# Substitutions in a minibinder against a Sphingomonas acyl carrier protein

Target, acyl carrier protein from Sphingomonas: MLDRLGLGGDGDEIEAIEDVERDFHVKIETTTAIEWRTVGDVYNALLLVLPDYVKAQPTTWRRFCRALCQVTGDDPEAVGRDTILIGRPWGVIAGIRRLFGR

Starting binder, 72 residues: SEAEIAALEDRLKKLNLYHMRLYIQLEQVQYGGEPIDPKTGRPYTAAELQKLIDEVAAEIEKVKKELEAANQ

Predicted starting complex, target first:
Amino acid sequence: MLDRLGLGGDGDEIEAIEDVERDFHVKIETTTAIEWRTVGDVYNALLLVLPDYVKAQPTTWRRFCRALCQVTGDDPEAVGRDTILIGRPWGVIAGIRRLFGR
Amino acid sequence: SEAEIAALEDRLKKLNLYHMRLYIQLEQVQYGGEPIDPKTGRPYTAAELQKLIDEVAAEIEKVKKELEAANQ
């Protein structure tokens, strides 16, 4: 399971949500977005606006993860409900800087 | 109008997502992370993030009032 998505928080979080909305043809309510931390938080928000027949499909979680991961290129099969939405620059950027002597 | 309402709803969505991101970045700074402000290319400080959070909260309330007026 992926610990965190590669969203950098430079507007790519908006792109990721819009890719999900476009794929499912819905508008996700964002009034509680301030509480979101994980991929599961976004998925629960998506479920609130999905038609019942879409929610019932066994492939909906995977479809959601594929759409969410488009902007970062993360592996959607590695995404879990506890995967953290905004993963950069904690660990990843710091590791890259140390590797290149910064 | 419907176009005005749609534009305000889009703006509110983006403000809500921006607000969420700022809170996550504030938490990152508090635990030793260095999130980068894309406008300046420099790390945020906690004080800058808190100021932005407060400003976005005010703008969200402004847009909500504009939506109420547009729906009347």

The binder lays its first helix across a mixed surface. The target offers acidic side chains (Glu13, Glu18, Glu21), hydrophobic ones (Ile14, Ile17, Ile34, Trp36), polar Thr30, basic Arg37, and loops around Gly9 and Ile86.

All structures and binding effects here are computed, not measured. Each design is compared with the reference, the best design so far, beginning with the starting binder.

## L17S

Q: Binder Leu17 rests against target Ile14, Ile17, Thr30 and Trp36. Statement: L17S would impair recognition of the target. True?

A: True, recognition is predicted to be severely impaired. No reliable pose emerges. Small, polar serine probably leaves this hydrophobic patch unfilled.

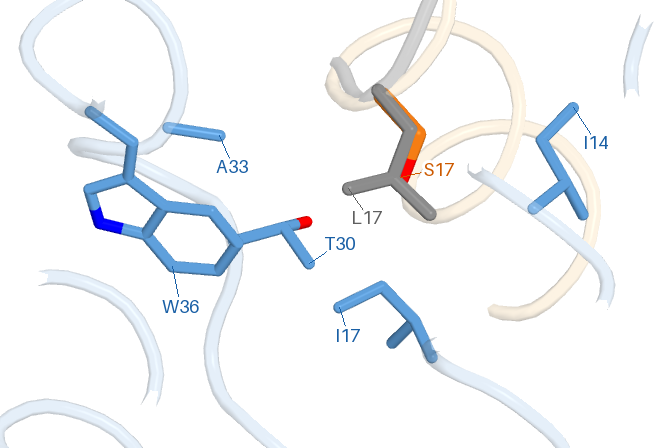
L17S overlaid on the reference pose near target Ile14, Ile17, Thr30 and Trp36, with the old side chain gray, the new one orange and target residues blue. Each close-up shows one of several predicted models, with close polar atoms joined by dashes; the text follows the consensus of the predictions, so the two can differ.

## L17H

Q: Histidine replaces the same leucine on that patch. Is L17H predicted to be the better binder?

A: No, predicted far worse, with an uncertain placement. Histidine has bulk, but its flat, polar ring is likely a poor substitute for an aliphatic chain.

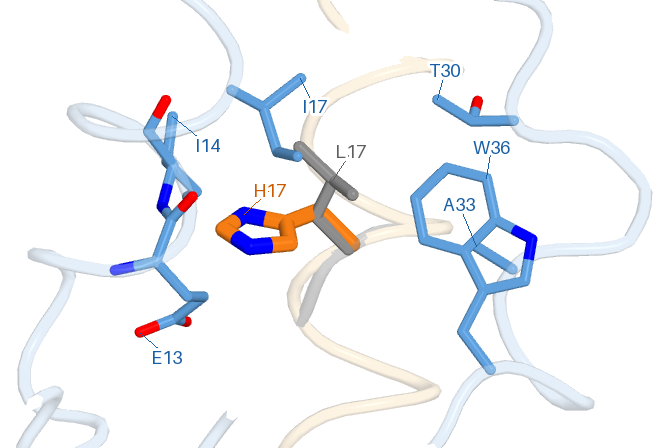
L17H overlaid on the reference pose, with target Glu13, Ile14, Ile17 and Trp36.

## D10E

Q: Binder Asp10 lies near target Glu18, another negative charge. Should D10E bind worse than the reference?

A: Yes, it is predicted to bind worse. Glu10 remains near target Glu18. Its longer reach may increase the repulsion, though the contacts show no clear difference.

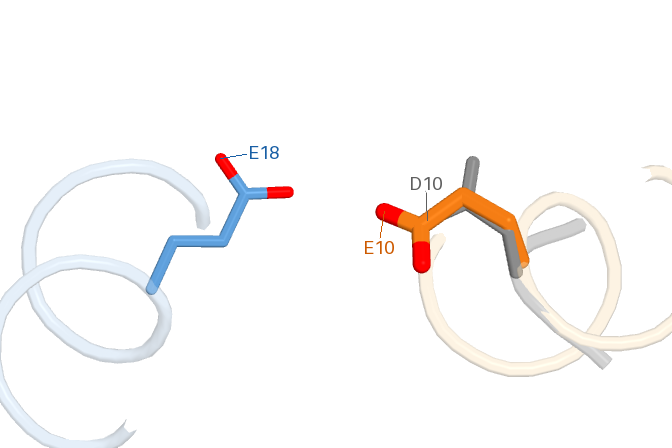
D10E beside target Glu18.

## K14H

Q: Binder Lys14 leans on target Ile14. Can I order K14H without expecting to lose binding?

A: Yes, predicted binding holds steady. His14 keeps that contact and adds a hydrogen bond to target Glu18, perhaps offsetting the loss of positive charge near an acidic surface. The reference keeps Lys14.

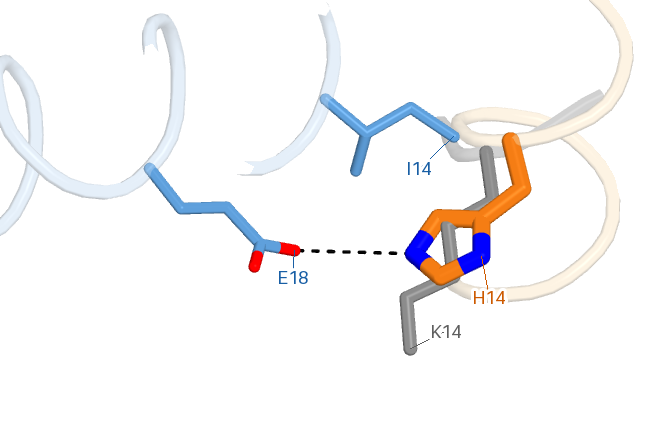
K14H with target Ile14 and Glu18.

## H19Y, R21Y and E27D

Q: Binder His19 touches target Ile34, and binder Glu27 pairs with target Arg37. Binder Arg21 forms a salt bridge with target Glu13 and a hydrogen bond to the Gly9 backbone. Statement: H19Y, R21Y and E27D together would impair recognition. True?

A: True, recognition is predicted to suffer. Tyr19 and Asp27 keep their partners, while Tyr21 lies against target Gly9 and Ile86 without either polar link. Binder Gln28 also loses its hydrogen bond to the target Ile86 backbone. These losses plausibly matter, but no substitution is isolated.

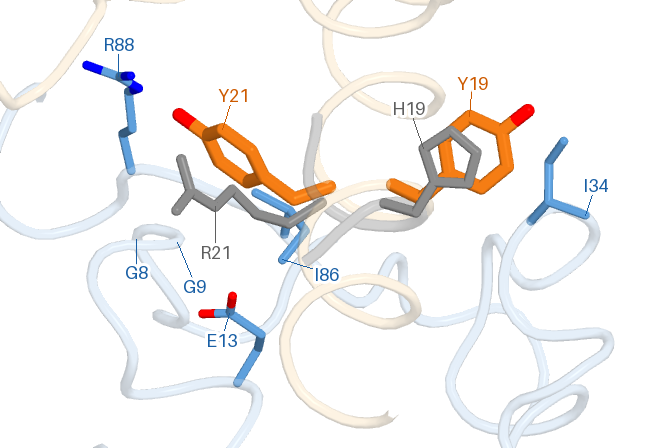
R21Y and H19Y with target Gly9, Glu13, Ile34 and Ile86.

## D10L, R21H and E34K

Q: Binder Asp10 sits near target Glu18, binder Arg21 holds target Gly9 and Glu13, and Glu34 in the binder's loop grazes target Pro89. Is the D10L, R21H, E34K design predicted to be the better binder?

A: No, predicted worse. Leu10 only brushes Glu18, His21 retains just the packing against Gly9, and Lys34 has no lasting contact. Binder Met20 gains contact with target Ile86, while binder Gln28 loses its bond there. Losing arginine's polar links may outweigh any relief of repulsion, though the effects cannot be separated.

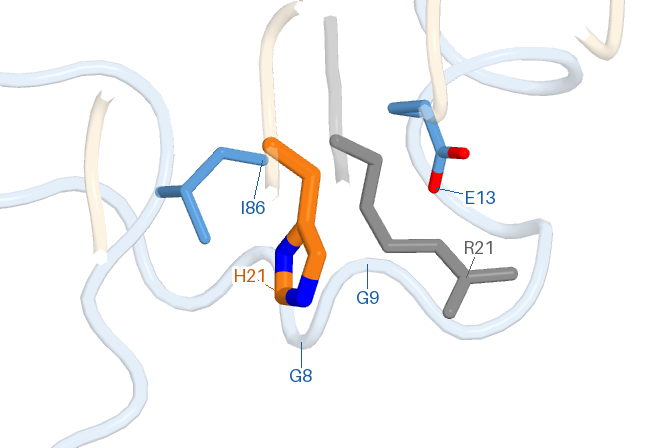
R21H with target Gly8, Gly9, Glu13 and Ile86.

## K13I

Q: Binder Lys13 forms salt bridges with target Glu18 and Glu21. In deciding what to keep, should we expect K13I to bind worse than the reference?

A: Yes, far worse in the prediction, and no dependable pose is found. Isoleucine cannot pair with either glutamate, which suggests that those bridges help anchor the helix.

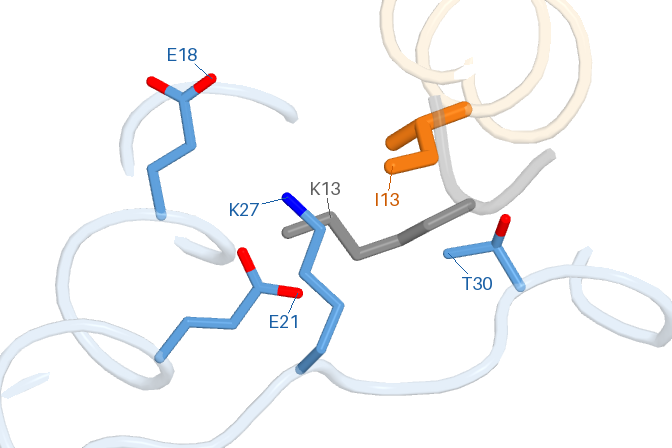
K13I with target Glu18, Glu21, Lys27 and Thr30.

## Q28M

Q: Binder Gln28 makes a hydrogen bond to the backbone of target Ile86. Can I order Q28M without expecting weaker binding?

A: Yes, binding is predicted to improve. Met28 gives up the bond and settles against target Arg4. An exposed hydrogen bond competes with water, so flexible nonpolar packing may be worth more here. The Q28M design becomes the reference.

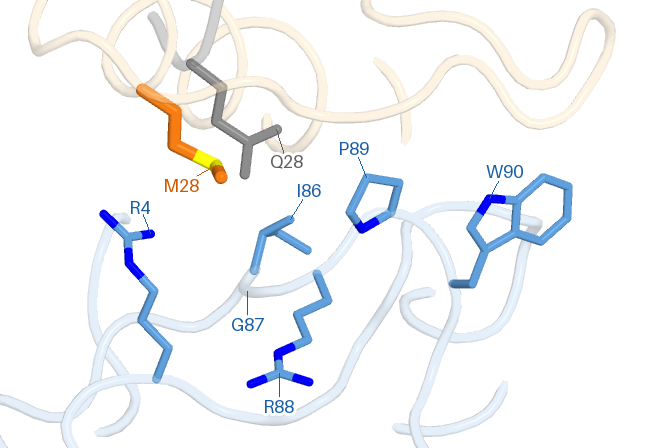
Q28M with target Arg4 and the stretch from Ile86 to Trp90.

## L17Q

Q: Binder Leu17 still covers target Ile14, Ile17, Thr30 and Trp36. Statement: L17Q would impair recognition. True?

A: True, predicted recognition falls sharply, and the binder cannot be placed with confidence. Glutamine is near leucine in size, so the likely cost is burying its amide among hydrophobic groups.

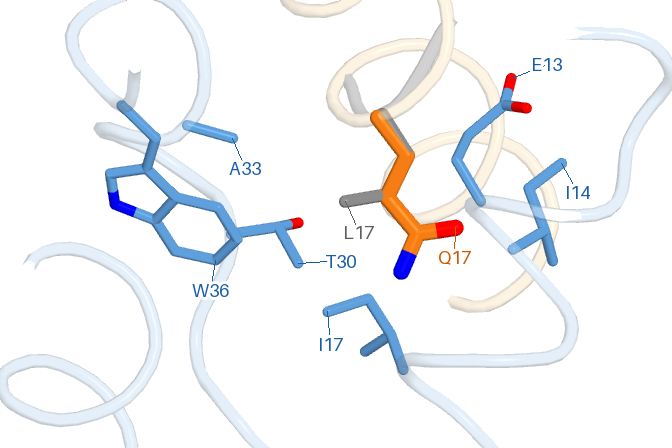
L17Q overlaid on the reference pose, with target Ile14, Ile17, Thr30 and Trp36.

## R21K, Y23Q and I24L

Q: Binder Arg21 contacts target Gly9, Glu13 and Ile86. Binder Tyr23 touches target Ile34, and binder Ile24 meets target Arg37 and Ile86. Is the R21K, Y23Q, I24L design predicted to be the better binder?

A: Yes, predicted better. Lys21 preserves the salt bridge and backbone hydrogen bond and now touches target Gly8, while Gln23 and Leu24 keep their partners. Binder Pro38 gains contact with target Gly9, and binder Glu27 loses its packing against target Arg37. A subtly better fit seems likely, though no single substitution can be credited. All three enter the reference.

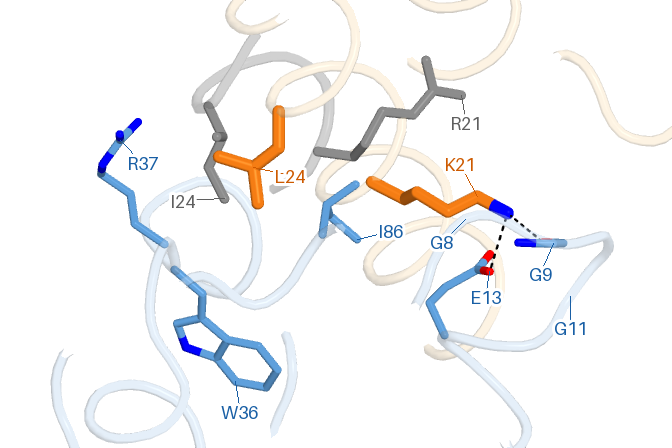
R21K and I24L with target Gly8, Gly9, Glu13, Arg37 and Ile86.

## R42E

Q: Arg42, in the binder's loop, makes no persistent target contact. Should R42E bind worse than the reference?

A: No, it is predicted to bind about the same. Glu42 also finds no regular partner, which probably explains why reversing the charge matters little. The reference keeps Arg42.

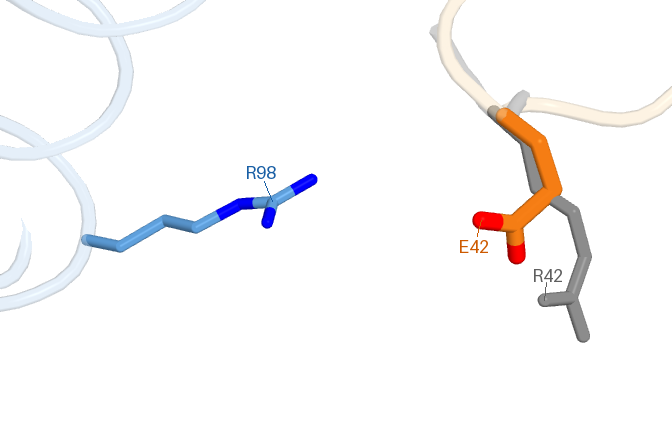
R42E with target Arg98.

## L24Q, M28Y and I36K

Q: In the current reference, binder Leu24 meets target Arg37 and Ile86, binder Met28 meets target Ile86 and Pro89, and binder loop residue Ile36 meets target Trp90. Can I order L24Q, M28Y and I36K together without expecting a loss?

A: No, predicted binding drops. The pose shifts. Gln24 keeps its neighbors and adds a hydrogen bond to the target Trp36 backbone, but Tyr28 retains only Pro89 and Lys36 scarcely reaches Trp90. Binder Lys13, Met20 and Pro38 lose contact with target Thr30, Leu85 and Gly9, respectively. Reduced nonpolar packing is a plausible shared cause.

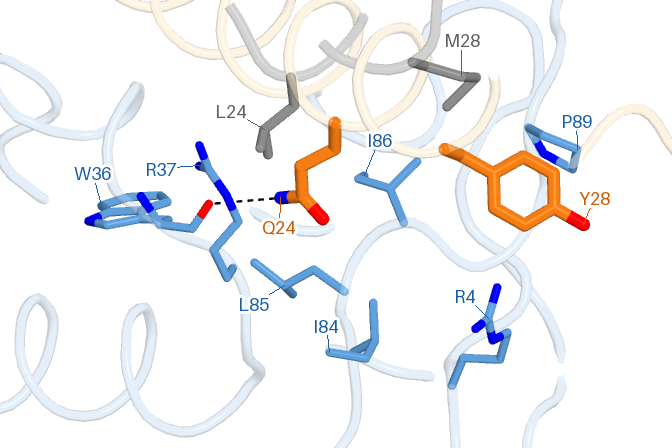
L24Q and M28Y with target Trp36, Arg37, Ile86 and Pro89.

## L17Y, P35L and P43G

Q: Binder Leu17 occupies the target's Ile14, Ile17, Thr30 and Trp36 patch, while binder loop residues Pro35 and Pro43 have no stable target contacts in this reference. Statement: L17Y, P35L and P43G together would impair recognition. True?

A: True, a large impairment is predicted, with no trustworthy pose. Tyrosine may be too bulky for the patch, although removing the prolines could also loosen the loop.

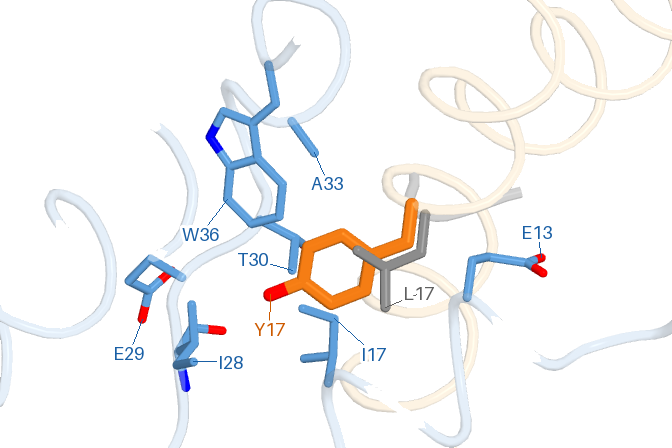
L17Y overlaid on the reference pose, with target Ile17, Thr30, Ala33 and Trp36.

## L17I

Q: Binder Leu17, on that same patch, is exchanged for its isomer isoleucine. Is L17I predicted to be the better binder?

A: Yes, predicted better. Binder Ile17 keeps target Ile14, Ile17 and Thr30, and trades Trp36 for Glu13. Branching closer to the backbone apparently distributes the same hydrophobic volume more favorably. L17I joins the reference.

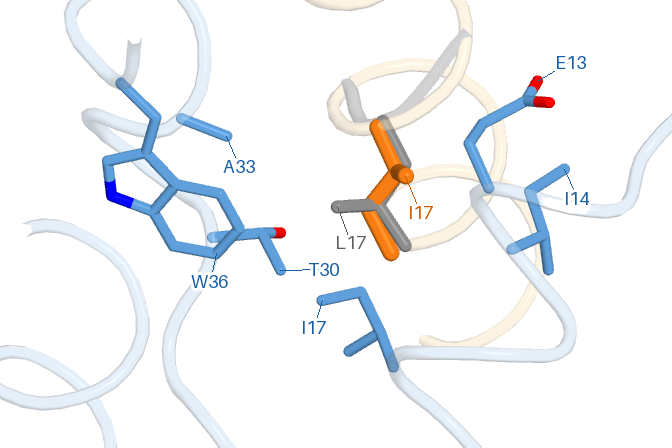
L17I with target Glu13, Ile14, Ile17, Thr30 and Trp36.

## I17V

Q: Binder Ile17 touches target Glu13, Ile14, Ile17 and Thr30. Should we expect I17V to bind worse than the reference?

A: Yes, it is predicted to bind far worse. Val17 touches the same residues, so the contacts alone do not explain the drop. Valine is one carbon smaller and may fill the space less completely.

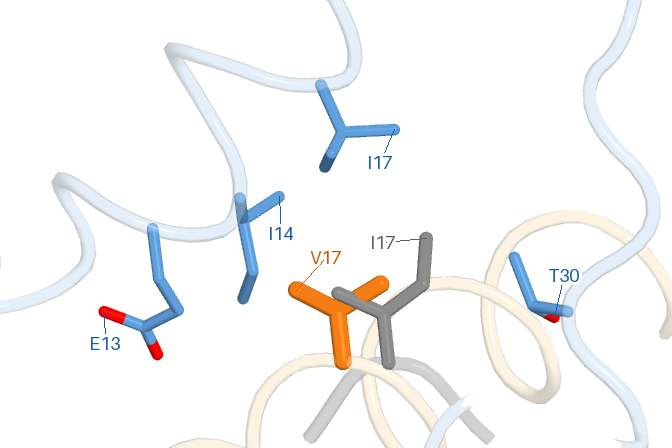
I17V with target Glu13, Ile14, Ile17 and Thr30.

## H19Q

Q: Binder His19 lies against target Ile34. Can I order H19Q without expecting to lose binding?

A: Yes, binding is expected to hold steady. Gln19 also meets Ile34, suggesting that this contact does not require a ring. The reference keeps His19.

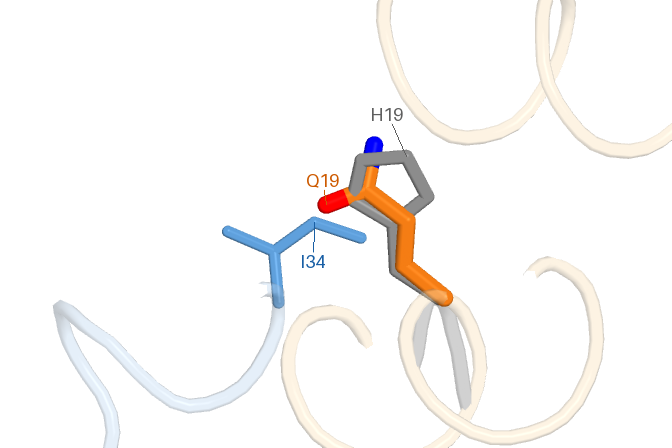
H19Q beside target Ile34.

## N16M, I17T and K21R

Q: Binder Asn16 hydrogen-bonds to the side chain and backbone of target Thr30. Binder Ile17 covers the patch around target Ile14, and binder Lys21 engages target Gly8, Gly9, Glu13 and Ile86. Statement: N16M, I17T and K21R together would impair recognition. True?

A: True, modelled recognition is much poorer, and the pose is unresolved. Methionine cannot reproduce asparagine's hydrogen bonds, and threonine is smaller and more polar than isoleucine. Either could contribute. Arginine seems less suspect because earlier references carry it, but none is tested alone.

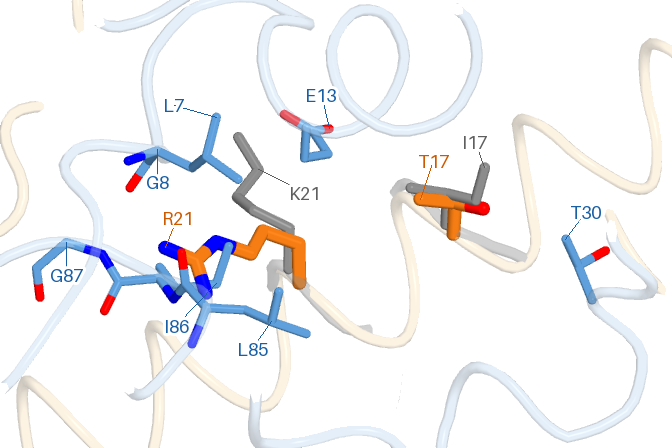
K21R and I17T overlaid on the reference pose, with target Gly8, Glu13, Thr30 and Ile86.

## K21I

Q: Binder Lys21 pairs with target Glu13, bonds to the Gly9 backbone and touches Gly8 and Ile86. Is K21I predicted to be the better binder?

A: No, predicted far worse. Ile21 touches target Glu13, Ile86 and Val92 but makes neither polar link. The binder moves, bringing its Arg11, Lys14 and Leu15 to target Leu99 and its Pro38 away from target Asp10. The new contacts apparently cannot replace a well-placed positive charge.

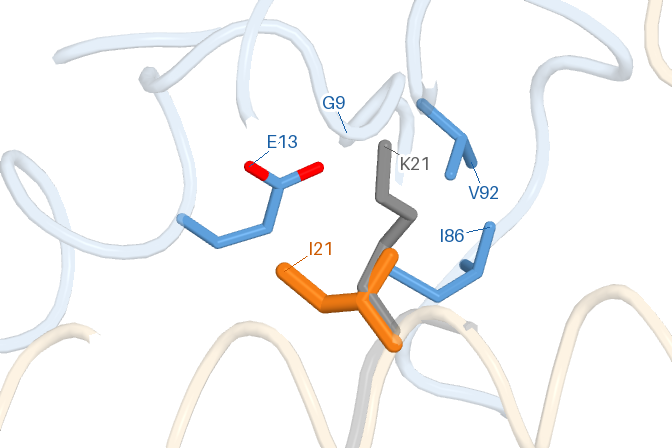
K21I with the reference binder overlaid on the new pose, near target Gly9, Glu13, Ile86 and Val92.

## Q25H, M28A and I36K

Q: Binder Gln25 hydrogen-bonds to the target Gly8 backbone, binder Met28 lies along target Ile86, Gly87 and Arg88, and binder Ile36 touches target Trp90. Should the Q25H, M28A, I36K design bind worse than the reference?

A: Yes, predicted binding is far worse. His25 touches Gly8 without the bond, Ala28 and Lys36 have no sustained contacts, and binder Met20 loses target Ile86. This end of the interface probably loosens, with each substitution's share unknown.

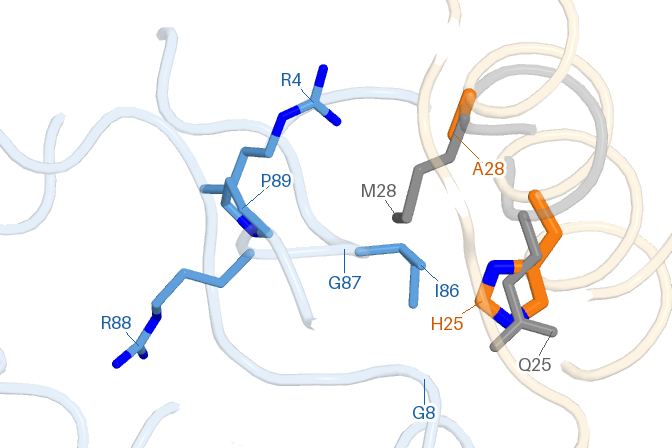
M28A and Q25H with target Gly8, Ile86, Gly87 and Arg88.

## What this target wants from a binder

The best design carries L17I, R21K, Y23Q, I24L and Q28M, and is predicted to bind far better than the start, with a confidently modelled interface.

Its sequence: SEAEIAALEDRLKKLNIYHMKLQLQLEMVQYGGEPIDPKTGRPYTAAELQKLIDEVAAEIEKVKKELEAANQ

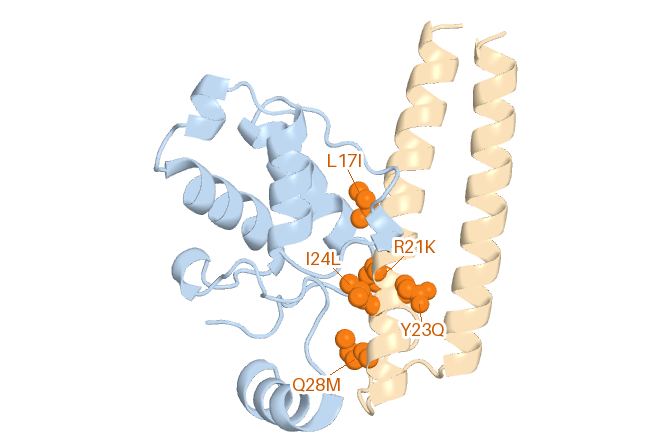
The whole final complex, with the target pale blue, the binder pale orange and side chains that differ from the start as orange spheres.

The predictions favor a closely fitted hydrophobic center flanked by positive charges on one helix face. Binder position 17 does best with isoleucine, followed by leucine, against target Ile14, Ile17 and Thr30. On one side, binder Lys13 pairs with target Glu18 and Glu21. On the other, lysine or arginine at binder position 21 reaches target Glu13 and the Gly9 backbone.

Farther along, methionine is favored over glutamine at binder position 28. The best model also places binder Met20 and Leu24 against target Ile86 and binder Ile36 against target Trp90, and links binder Asn16, Gln25 and Glu27 to target Thr30, Gly8 and Arg37, respectively. The individual value of these contacts is untested. Binder positions 14, 19 and 42 tolerate the single substitutions tried.

The predictions argue against smaller or polar residues at binder position 17, even valine, against replacing either flanking charge with a hydrophobic side chain, and against lengthening the acid at binder position 10 beside target Glu18. More tentatively, they favor preserving nonpolar packing along the target from Ile86 to Trp90.